A lone phenylalanine is the only aromatic residue at this site, which otherwise consists of a largely aliphatic strand, nearby loops, and helices that mix hydrophobic and charged side chains. The target is a restriction endonuclease type IV Mrr domain-containing protein from Nitrobacteraceae. All structures and binding outcomes here were computed, not measured.

Target sequence: MFGRGPFGSHAFGSSSFSTRANDSRPTLIVSGLIVPEERQAEGLLVKSTSAIWFEVAKEFATDWSRAMDLSPRQWEELVAGAYEQAGYNVILTPSSGDYGRDIIATTTGIGSVRILGSVKAYKKDHLVDADAVRSLIGVITADRQASKGIITTTSDFAPKIINDPSIAPMLPTRLELMNGTSLQSWLAELTRRTTD

Starting 81-residue minibinder: ERYRYRIRIYYRKGDRDLEIIRRGRIDVDSERDINRFFEDIYREAYRALYNRFGGGDPRLFRLLRLLLNMERMSMLRLYRQ

The predicted pose of the binder on its target:
């Protein structure tokens, strides 16, 4: 019912943290037409994307079918941008696996947090299992300054995870689970114009 | 299989911009040919953008790679049909 993102804040927090230095947005467009010459193929593909993270995120907010166009590292980069857009200071760690978390998102001041993020870019039918979730719990436990962990996937979590005795006590305060539907909603929220 | 293509990369920041258009035909015998095609486009665009705008914004190059990969995957899906 309450469709809040993993950070609890909505529009005002996002708008506060997304202030830009210059008045003119950089624009990056990649577009193309690619057509087989010998067979009839329904089309192809037009695409155009503006230069900032916003426009890329809007593509996924409106068309999740392209989620597997990105490699796991590229998904980590997009999710790191979502944290930046939400107002966090973000470190995208070196690639994969060795450190147990992909993203470190922090705020400063009273009530500051240090969030350790893990991103699982899986096919729709490949569910995140309990072992992957417990791995992040271990990483959170080992980092004495970590406030919480968030594991984010393009797919979904195995249904029994929320009742798993080794995981459930951490939810939602020390550990958050964000599936592909929630991720898509979060990208949509972060890219929504506030003037409407 | 042979494809006709036109790919445009355009970047504007402030008063400066750069446009790169690649057009032609490509013979694709395997998915490696598609991967190489987009990697070559990336390298050319990277060099041109770096020369015009510098390397001070790594977000630009991350986004360039991201957007070109989306186009690469679209072409792969078309090739696999």
């Amino acid at each position: 019912m309450f469709g809040r993102g993993p950070f609890g804040s909505h529009a005002f927090g996002s708008s506060s943290f997304s202030t830009r230095a210059n008045d003119s947005r950089p624009t990056l467009i990649v577009s193309g037409l690619i057509v087989p010459e010998e067979r009839q193929a329904e089309g192809l593909l037009v695409k155009s994307t503006s230069a900032i993270w916003f426009e890329v995120a809007k593509e996924f907010a409106t068309d999740w079918s392209r989620a597997m166009d990105l490699s796991p590292r590229q998904w980590e980069e997009l999710v790191a941008g979502a944290y930046e857009q939400a107002g966090y200071n973000v470190i995208l760690t070196p690639s994969s696996g060795d450190y147990g978390r992909d993203i470190i998102a922090t705020t400063t001041g009273i009530g500051s947090v240090r969030i350790l993020g893990s991103v699982k870019a899986y096919k729709k039918d490949h569910l995140v299992d309990a072992d992957a979730v417990r791995s992040l719990i271990g990483v959170i436990t080992a980092d004495r300054q970590a406030s919480k962990g968030i594991i984010t996937t393009t797919s979904d979590f195995a249904p029994k995870i929320i009742n798993d005795p080794s995981i459930a006590p951490m939810l939602p305060t020390r550990l958050e689970l964000m599936n592909g539907t929630s991720l898509q909603s979060w990208l949509a929220e972060l890219t929504r114009r506030t003037t409407d | 299989e042979r494809y006709r293509y036109r790919i445009r990369i355009y970047y504007r920041k402030g008063d400066r911009d750069l446009e790169i258009i690649r057009r032609g035909r490509i013979d694709v015998d395997s998915e490696r040919d598609i991967n190489r095609f987009f990697e070559d486009i990336y390298r050319e665009a990277y060099r041109a953008l770096y020369n015009r705008f510098g390397g001070g914004d790594p977000r630009l190059f991350r986004l360039l790679r991201l957007l070109l990969n989306m186009e690469r995957m679209s072409m792969l899906r078309l090739y696999r049909q």

The binder's first strand paired with the target's backbone from Thr27 to Glu37, while its second helix lay against that strand and the neighbouring target helices. Each variant was made from the best design at the time, called the parent sequence, and compared with it.

## Variant 1: R4I

R4I made predicted binding weaker. Binder Arg4, in the first strand, had formed a backbone hydrogen bond with target Val35 and rested against Glu37. The isoleucine variant could not be placed reliably, so it is only a guess that a long, positive side chain suited this acidic neighbour better.

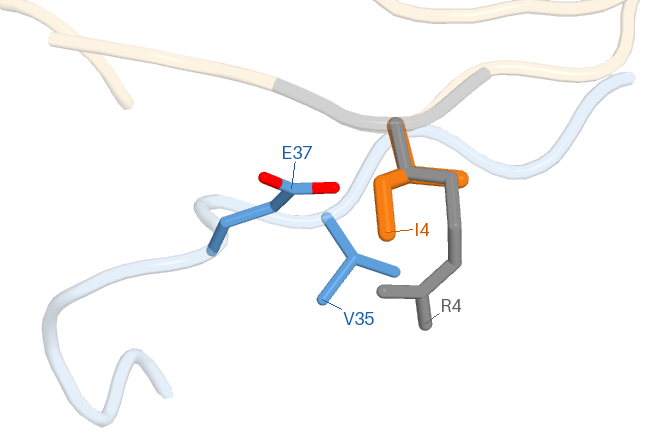
R4I laid onto the parent's pose, with the old side chain gray, the new one orange, and target Val35 and Glu37 blue. The close-ups each come from a single predicted structure, whose polar contacts are dashed; the text goes by what most predictions agree on, which may be fewer bonds.

## Variant 2: L63W

It would seem that L63W left predicted affinity far higher. In the binder's second helix, Leu63 had touched target Ile52 and Val56. Tryptophan instead reached target Leu28, Glu59, Phe60, Arg66, Asp69 and Leu70, and hydrogen-bonded to Asp69. An indole offers a broad nonpolar face plus an NH donor, which probably suited this partly greasy, partly charged pocket.

Elsewhere, binder Glu71 gained contacts with target Ser31 and Gly32, and binder Arg77 formed a salt bridge with target Glu77. This variant became the parent sequence.

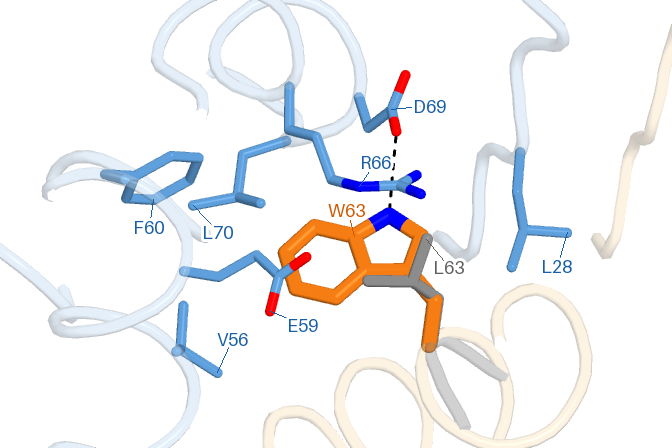
L63W among target Leu28, Glu59, Phe60, Arg66, Asp69 and Leu70, with the old binder laid onto the new pose.

## Variant 3: E71T

Modelled with the target, E71T was seemingly a much weaker binder. Glu71, in the binder's second helix, had touched target Ser31 and hydrogen-bonded to Gln74 and the Gly32 backbone. Threonine met only target Val46, and the binder shifted. It was probably too short to bridge the target's strand and helix.

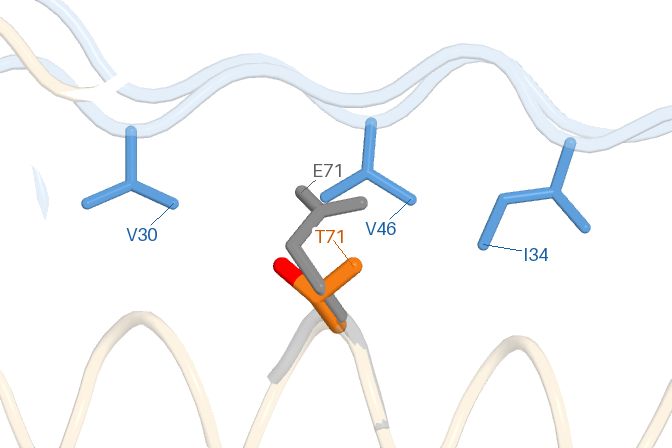
E71T near target Val30, Ile34 and Val46, with the old binder laid onto the new pose.

## Variant 4: L64W

The L64W mutation seemed to hurt predicted binding. Both side chains at this helix position touched target Leu28, but with tryptophan the binder moved, and its Leu60 and Trp63 lost that same leucine. A second large ring may have crowded its neighbours out.

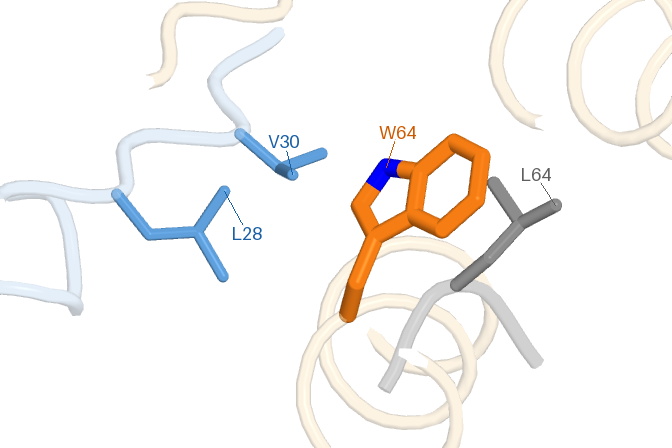
L64W beside target Leu28 and Val30.

## Variant 5: R8W

Under R8W, the modelled interface became much weaker. This binder strand position kept its backbone hydrogen bond to target Ser31, and the ring added contact with Ile29. Binder Leu64 lost target Leu28 while binder Leu66 gained target Val56. These modest changes do not explain so large a drop.

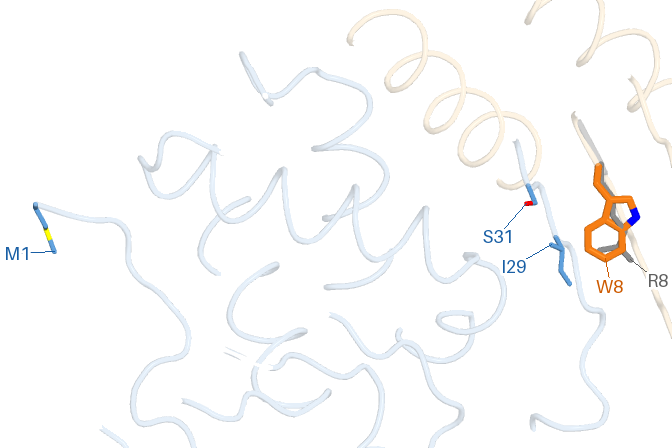
R8W near target Met1, Ile29 and Ser31.

## Variant 6: W63E

W63E made computed binding far weaker. Binder Trp63 had filled the pocket between target Leu28 and Leu70, whereas glutamate gave no dependable placement. It likely paid twice, by removing nonpolar surface and by bringing negative charge toward target Glu59 and Asp69.

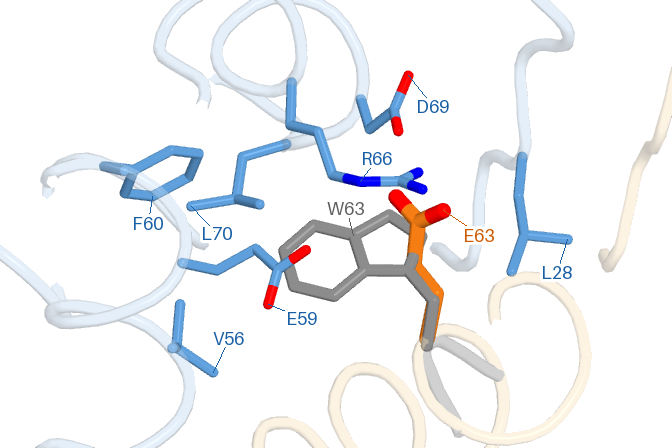
W63E laid onto the parent's pose, among target Leu28, Glu59, Phe60, Asp69 and Leu70.

## Variant 7: R8D

R8D appeared to leave predicted affinity much lower. Binder Arg8 had paired with target Ser31 through its backbone, and with aspartate the complex was too uncertain to interpret. Aspartate is a poor strand former, so either that or the charge reversal could have been responsible.

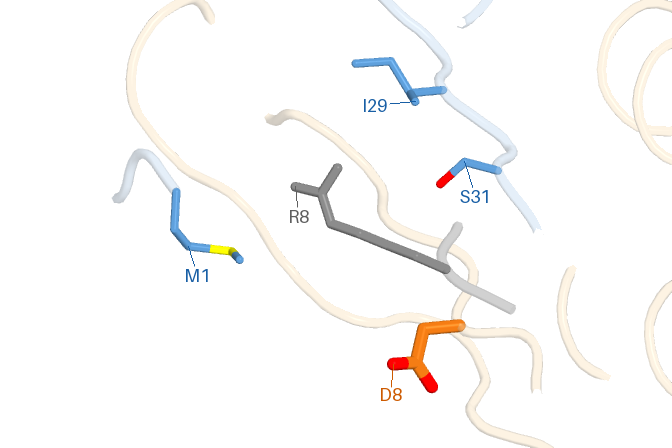
R8D laid onto the parent's pose, near target Met1, Ile29 and Ser31.

## Variant 8: M70F

The M70F variant looked like a far weaker binder in the model. Met70, in the binder's second helix, had nestled against target Val56, Leu70 and Gln74. Phenylalanine kept Gln74 but traded the others for target Glu77 and Leu78, and binder Trp63 also lost target Leu70. The rigid ring presumably could not fit where flexible methionine had.

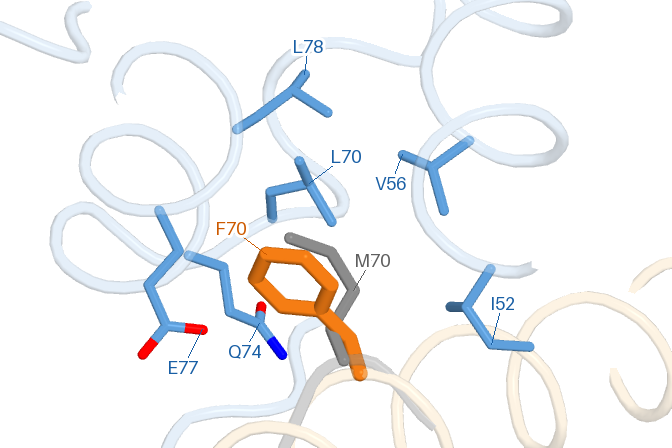
M70F among target Val56, Leu70, Gln74, Glu77 and Leu78.

## Variant 9: R4V

The R4V mutation was predicted to hurt considerably. Valine preserved the backbone hydrogen bond to target Val35, but its side chain touched Glu37, whereas arginine in this parent sequence had leaned on Val35. Binder Arg25, Trp63 and Leu64 also lost some packing. Both branched hydrophobic replacements had fared worse here, suggesting that a good strand former was not enough.

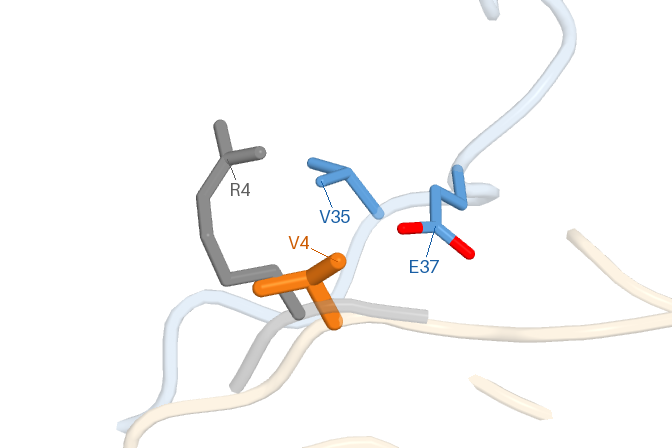
R4V beside target Val35 and Glu37.

## Variant 10: D15S

Under D15S, the computed interface became neither stronger nor weaker to any clear degree. Neither residue in this binder loop made lasting contact with the target, which probably explains the indifference. The mutation was not kept.

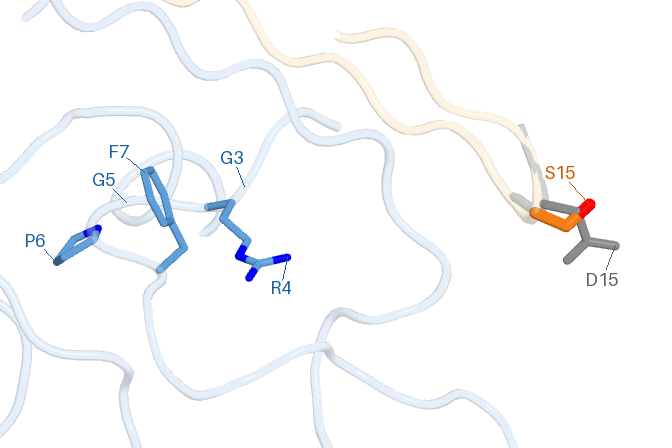
D15S with the target segment from Gly3 to Phe7.

## Variant 11: I9A

I9A weakened predicted binding. Ile9, in the binder's first strand, had packed against target Val30, while alanine only grazed Ile29 and Val30. Binder Trp63 and Leu64 lost contacts too, so isoleucine's bulk may have helped seat strand and helix together.

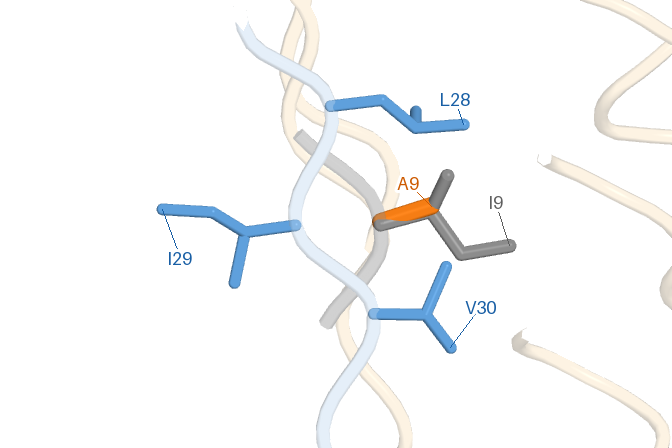
I9A beside target Leu28, Ile29 and Val30.

## Variant 12: R8S

It would seem that R8S left computed affinity about where it was. Serine retained the backbone bond to target Ser31. Binder Tyr10 and Glu71 lost contacts, perhaps offset by new salt bridges from binder Arg12 and Arg59 to target Asp23 and Asp63, respectively. Arginine thus looked dispensable, which suggests that tryptophan and aspartate had brought problems of their own. The parent sequence kept Arg8.

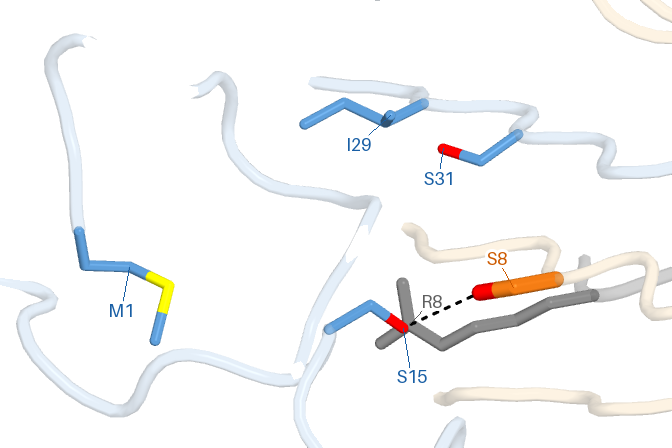
R8S near target Met1, Ser15, Ile29 and Ser31.

## Variant 13: Y10V

Modelled in the complex, Y10V was seemingly a stronger binder. Binder Tyr10 had both packed against target Ile29 and paired with its backbone, and valine kept only the pairing. No new contact explains the gain, though valine's preference for strands may have steadied this segment. The parent sequence became L63W+Y10V.

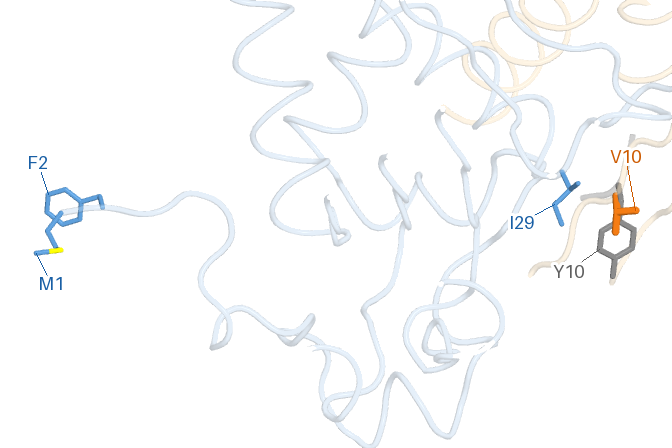
Y10V near target Met1, Phe2 and Ile29.

## Variant 14: L67A

The L67A mutation seemed to hurt modelled binding badly. From the second helix, binder Leu67 had spanned target Leu28, Val30 and Leu70, but alanine reached only Val30. The binder shifted, and its Trp63 lost target Leu28 and the hydrogen bond to Asp69. Trimming the leucine probably left a gap in the hydrophobic centre of the interface.

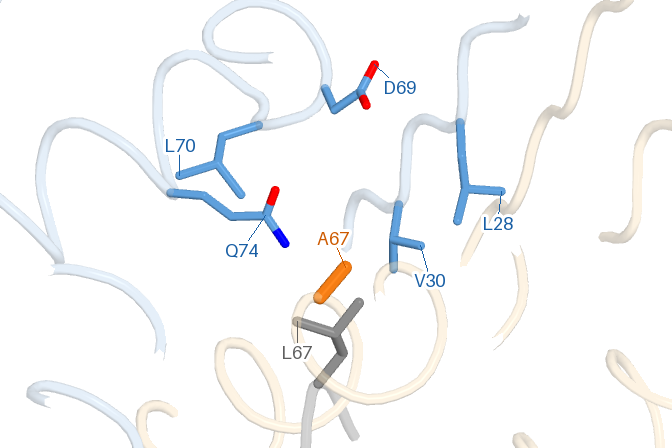
L67A among target Leu28, Val30, Asp69 and Leu70.

## Variant 15: R2Y

Under R2Y, the predicted interface became far weaker. Like arginine, tyrosine at this binder strand position touched target Glu37 and paired with its backbone, although binder Arg4 lost its packing against target Val35. The contacts explain little, but removing positive charge near the glutamate may have mattered.

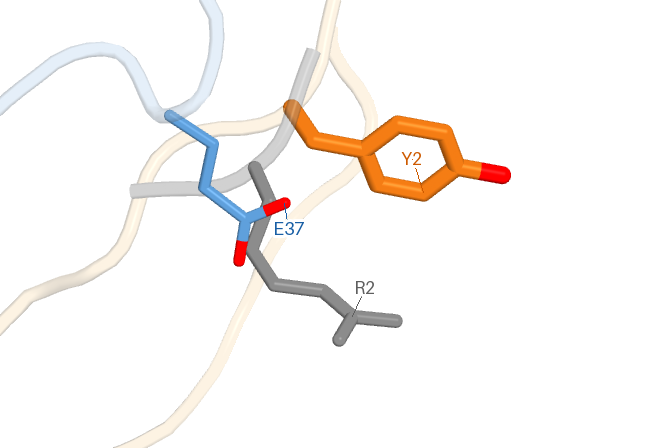
R2Y beside target Glu37.

## Variant 16: R62S

R62S made expected binding much weaker. Arg62, in the binder's second helix, had formed salt bridges with target Glu55 and Glu59. Short, neutral serine held no persistent contact, and binder Trp63 lost target Leu70. The charge pairing likely anchored the helix beside the tryptophan pocket.

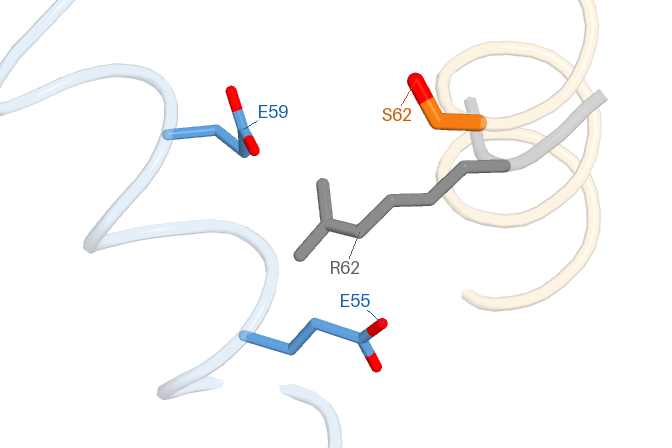
R62S with target Glu55 and Glu59.

## Variant 17: M70F

Tried again with Y10V present, M70F left predicted affinity far lower. Binder Met70 had contacted target Val56, Leu70 and Gln74, but this time phenylalanine found no stable partner. The binder moved, and its Trp63 lost target Leu28 and the Asp69 hydrogen bond, again suggesting that the ring was the wrong shape.

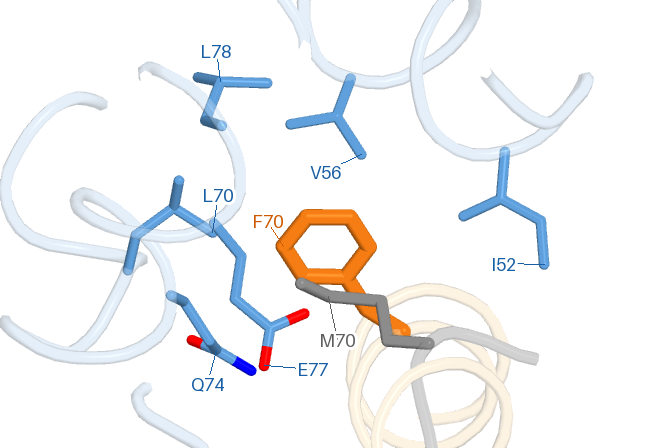
M70F with target Ile52, Val56, Leu70 and Gln74.

## Variant 18: W63L

The W63L reversion was modelled as a much weaker binder. Leucine only brushed target Leu28 and Ile52, giving up tryptophan's contacts with target Glu59, Arg66, Asp69 and Leu70, and the pose shifted. Hydrophobicity apparently fell short without the indole's reach and hydrogen bond donor.

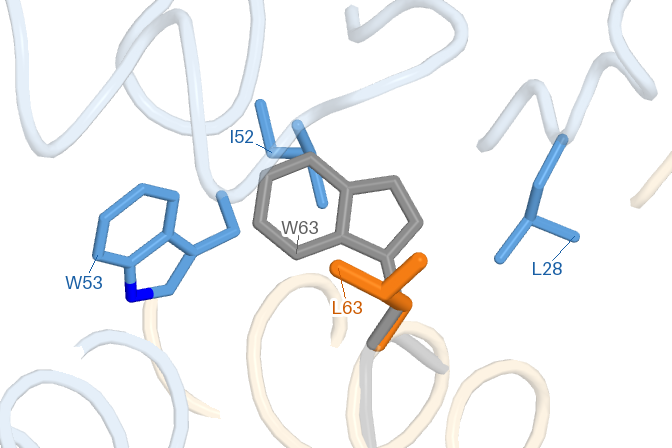
W63L near target Leu28, Ile52 and Trp53, with the old binder laid onto the new pose.

## The design and its lessons

The best design overall was L63W+Y10V, with a confidently modelled interface and far stronger predicted binding than the start.

Final sequence: ERYRYRIRIVYRKGDRDLEIIRRGRIDVDSERDINRFFEDIYREAYRALYNRFGGGDPRLFRWLRLLLNMERMSMLRLYRQ

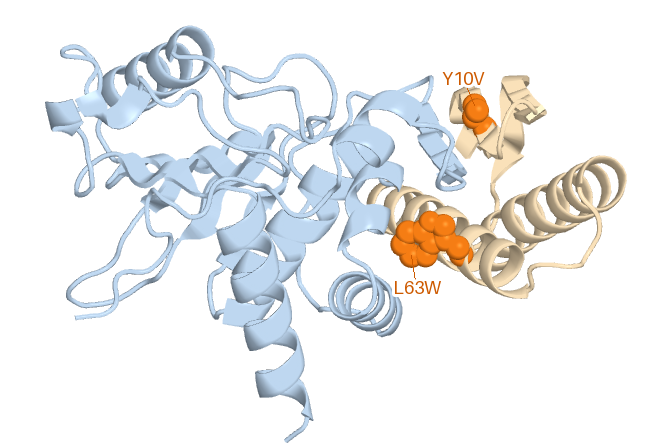
The whole final complex, with the target pale blue, the binder pale orange, and the L63W+Y10V side chains as orange spheres.

The predictions favored a binder strand paired along target Thr27 to Glu37, with a helix covering the adjacent hydrophobic surface. On that helix, they preferred tryptophan at 63 for the pocket around target Leu28, Asp69 and Leu70, supported by leucines at 64 and 67 and flexible methionine at 70. Long polar side chains suited the rim, with binder Arg62 facing target Glu55 and Glu59, and binder Glu71 reaching target Gly32 and Gln74. On the binder strand, they favored arginines at 2 and 4 near target Glu37, isoleucine at 9 and valine at 10, while serine was tolerated at 8 and in the loop at 15.

They argued against extra aromatic rings at binder positions 2, 8, 64 and 70, acidic residues at 8 and 63, branched hydrophobic residues at 4, and smaller side chains at 9, 62, 63, 67 and 71.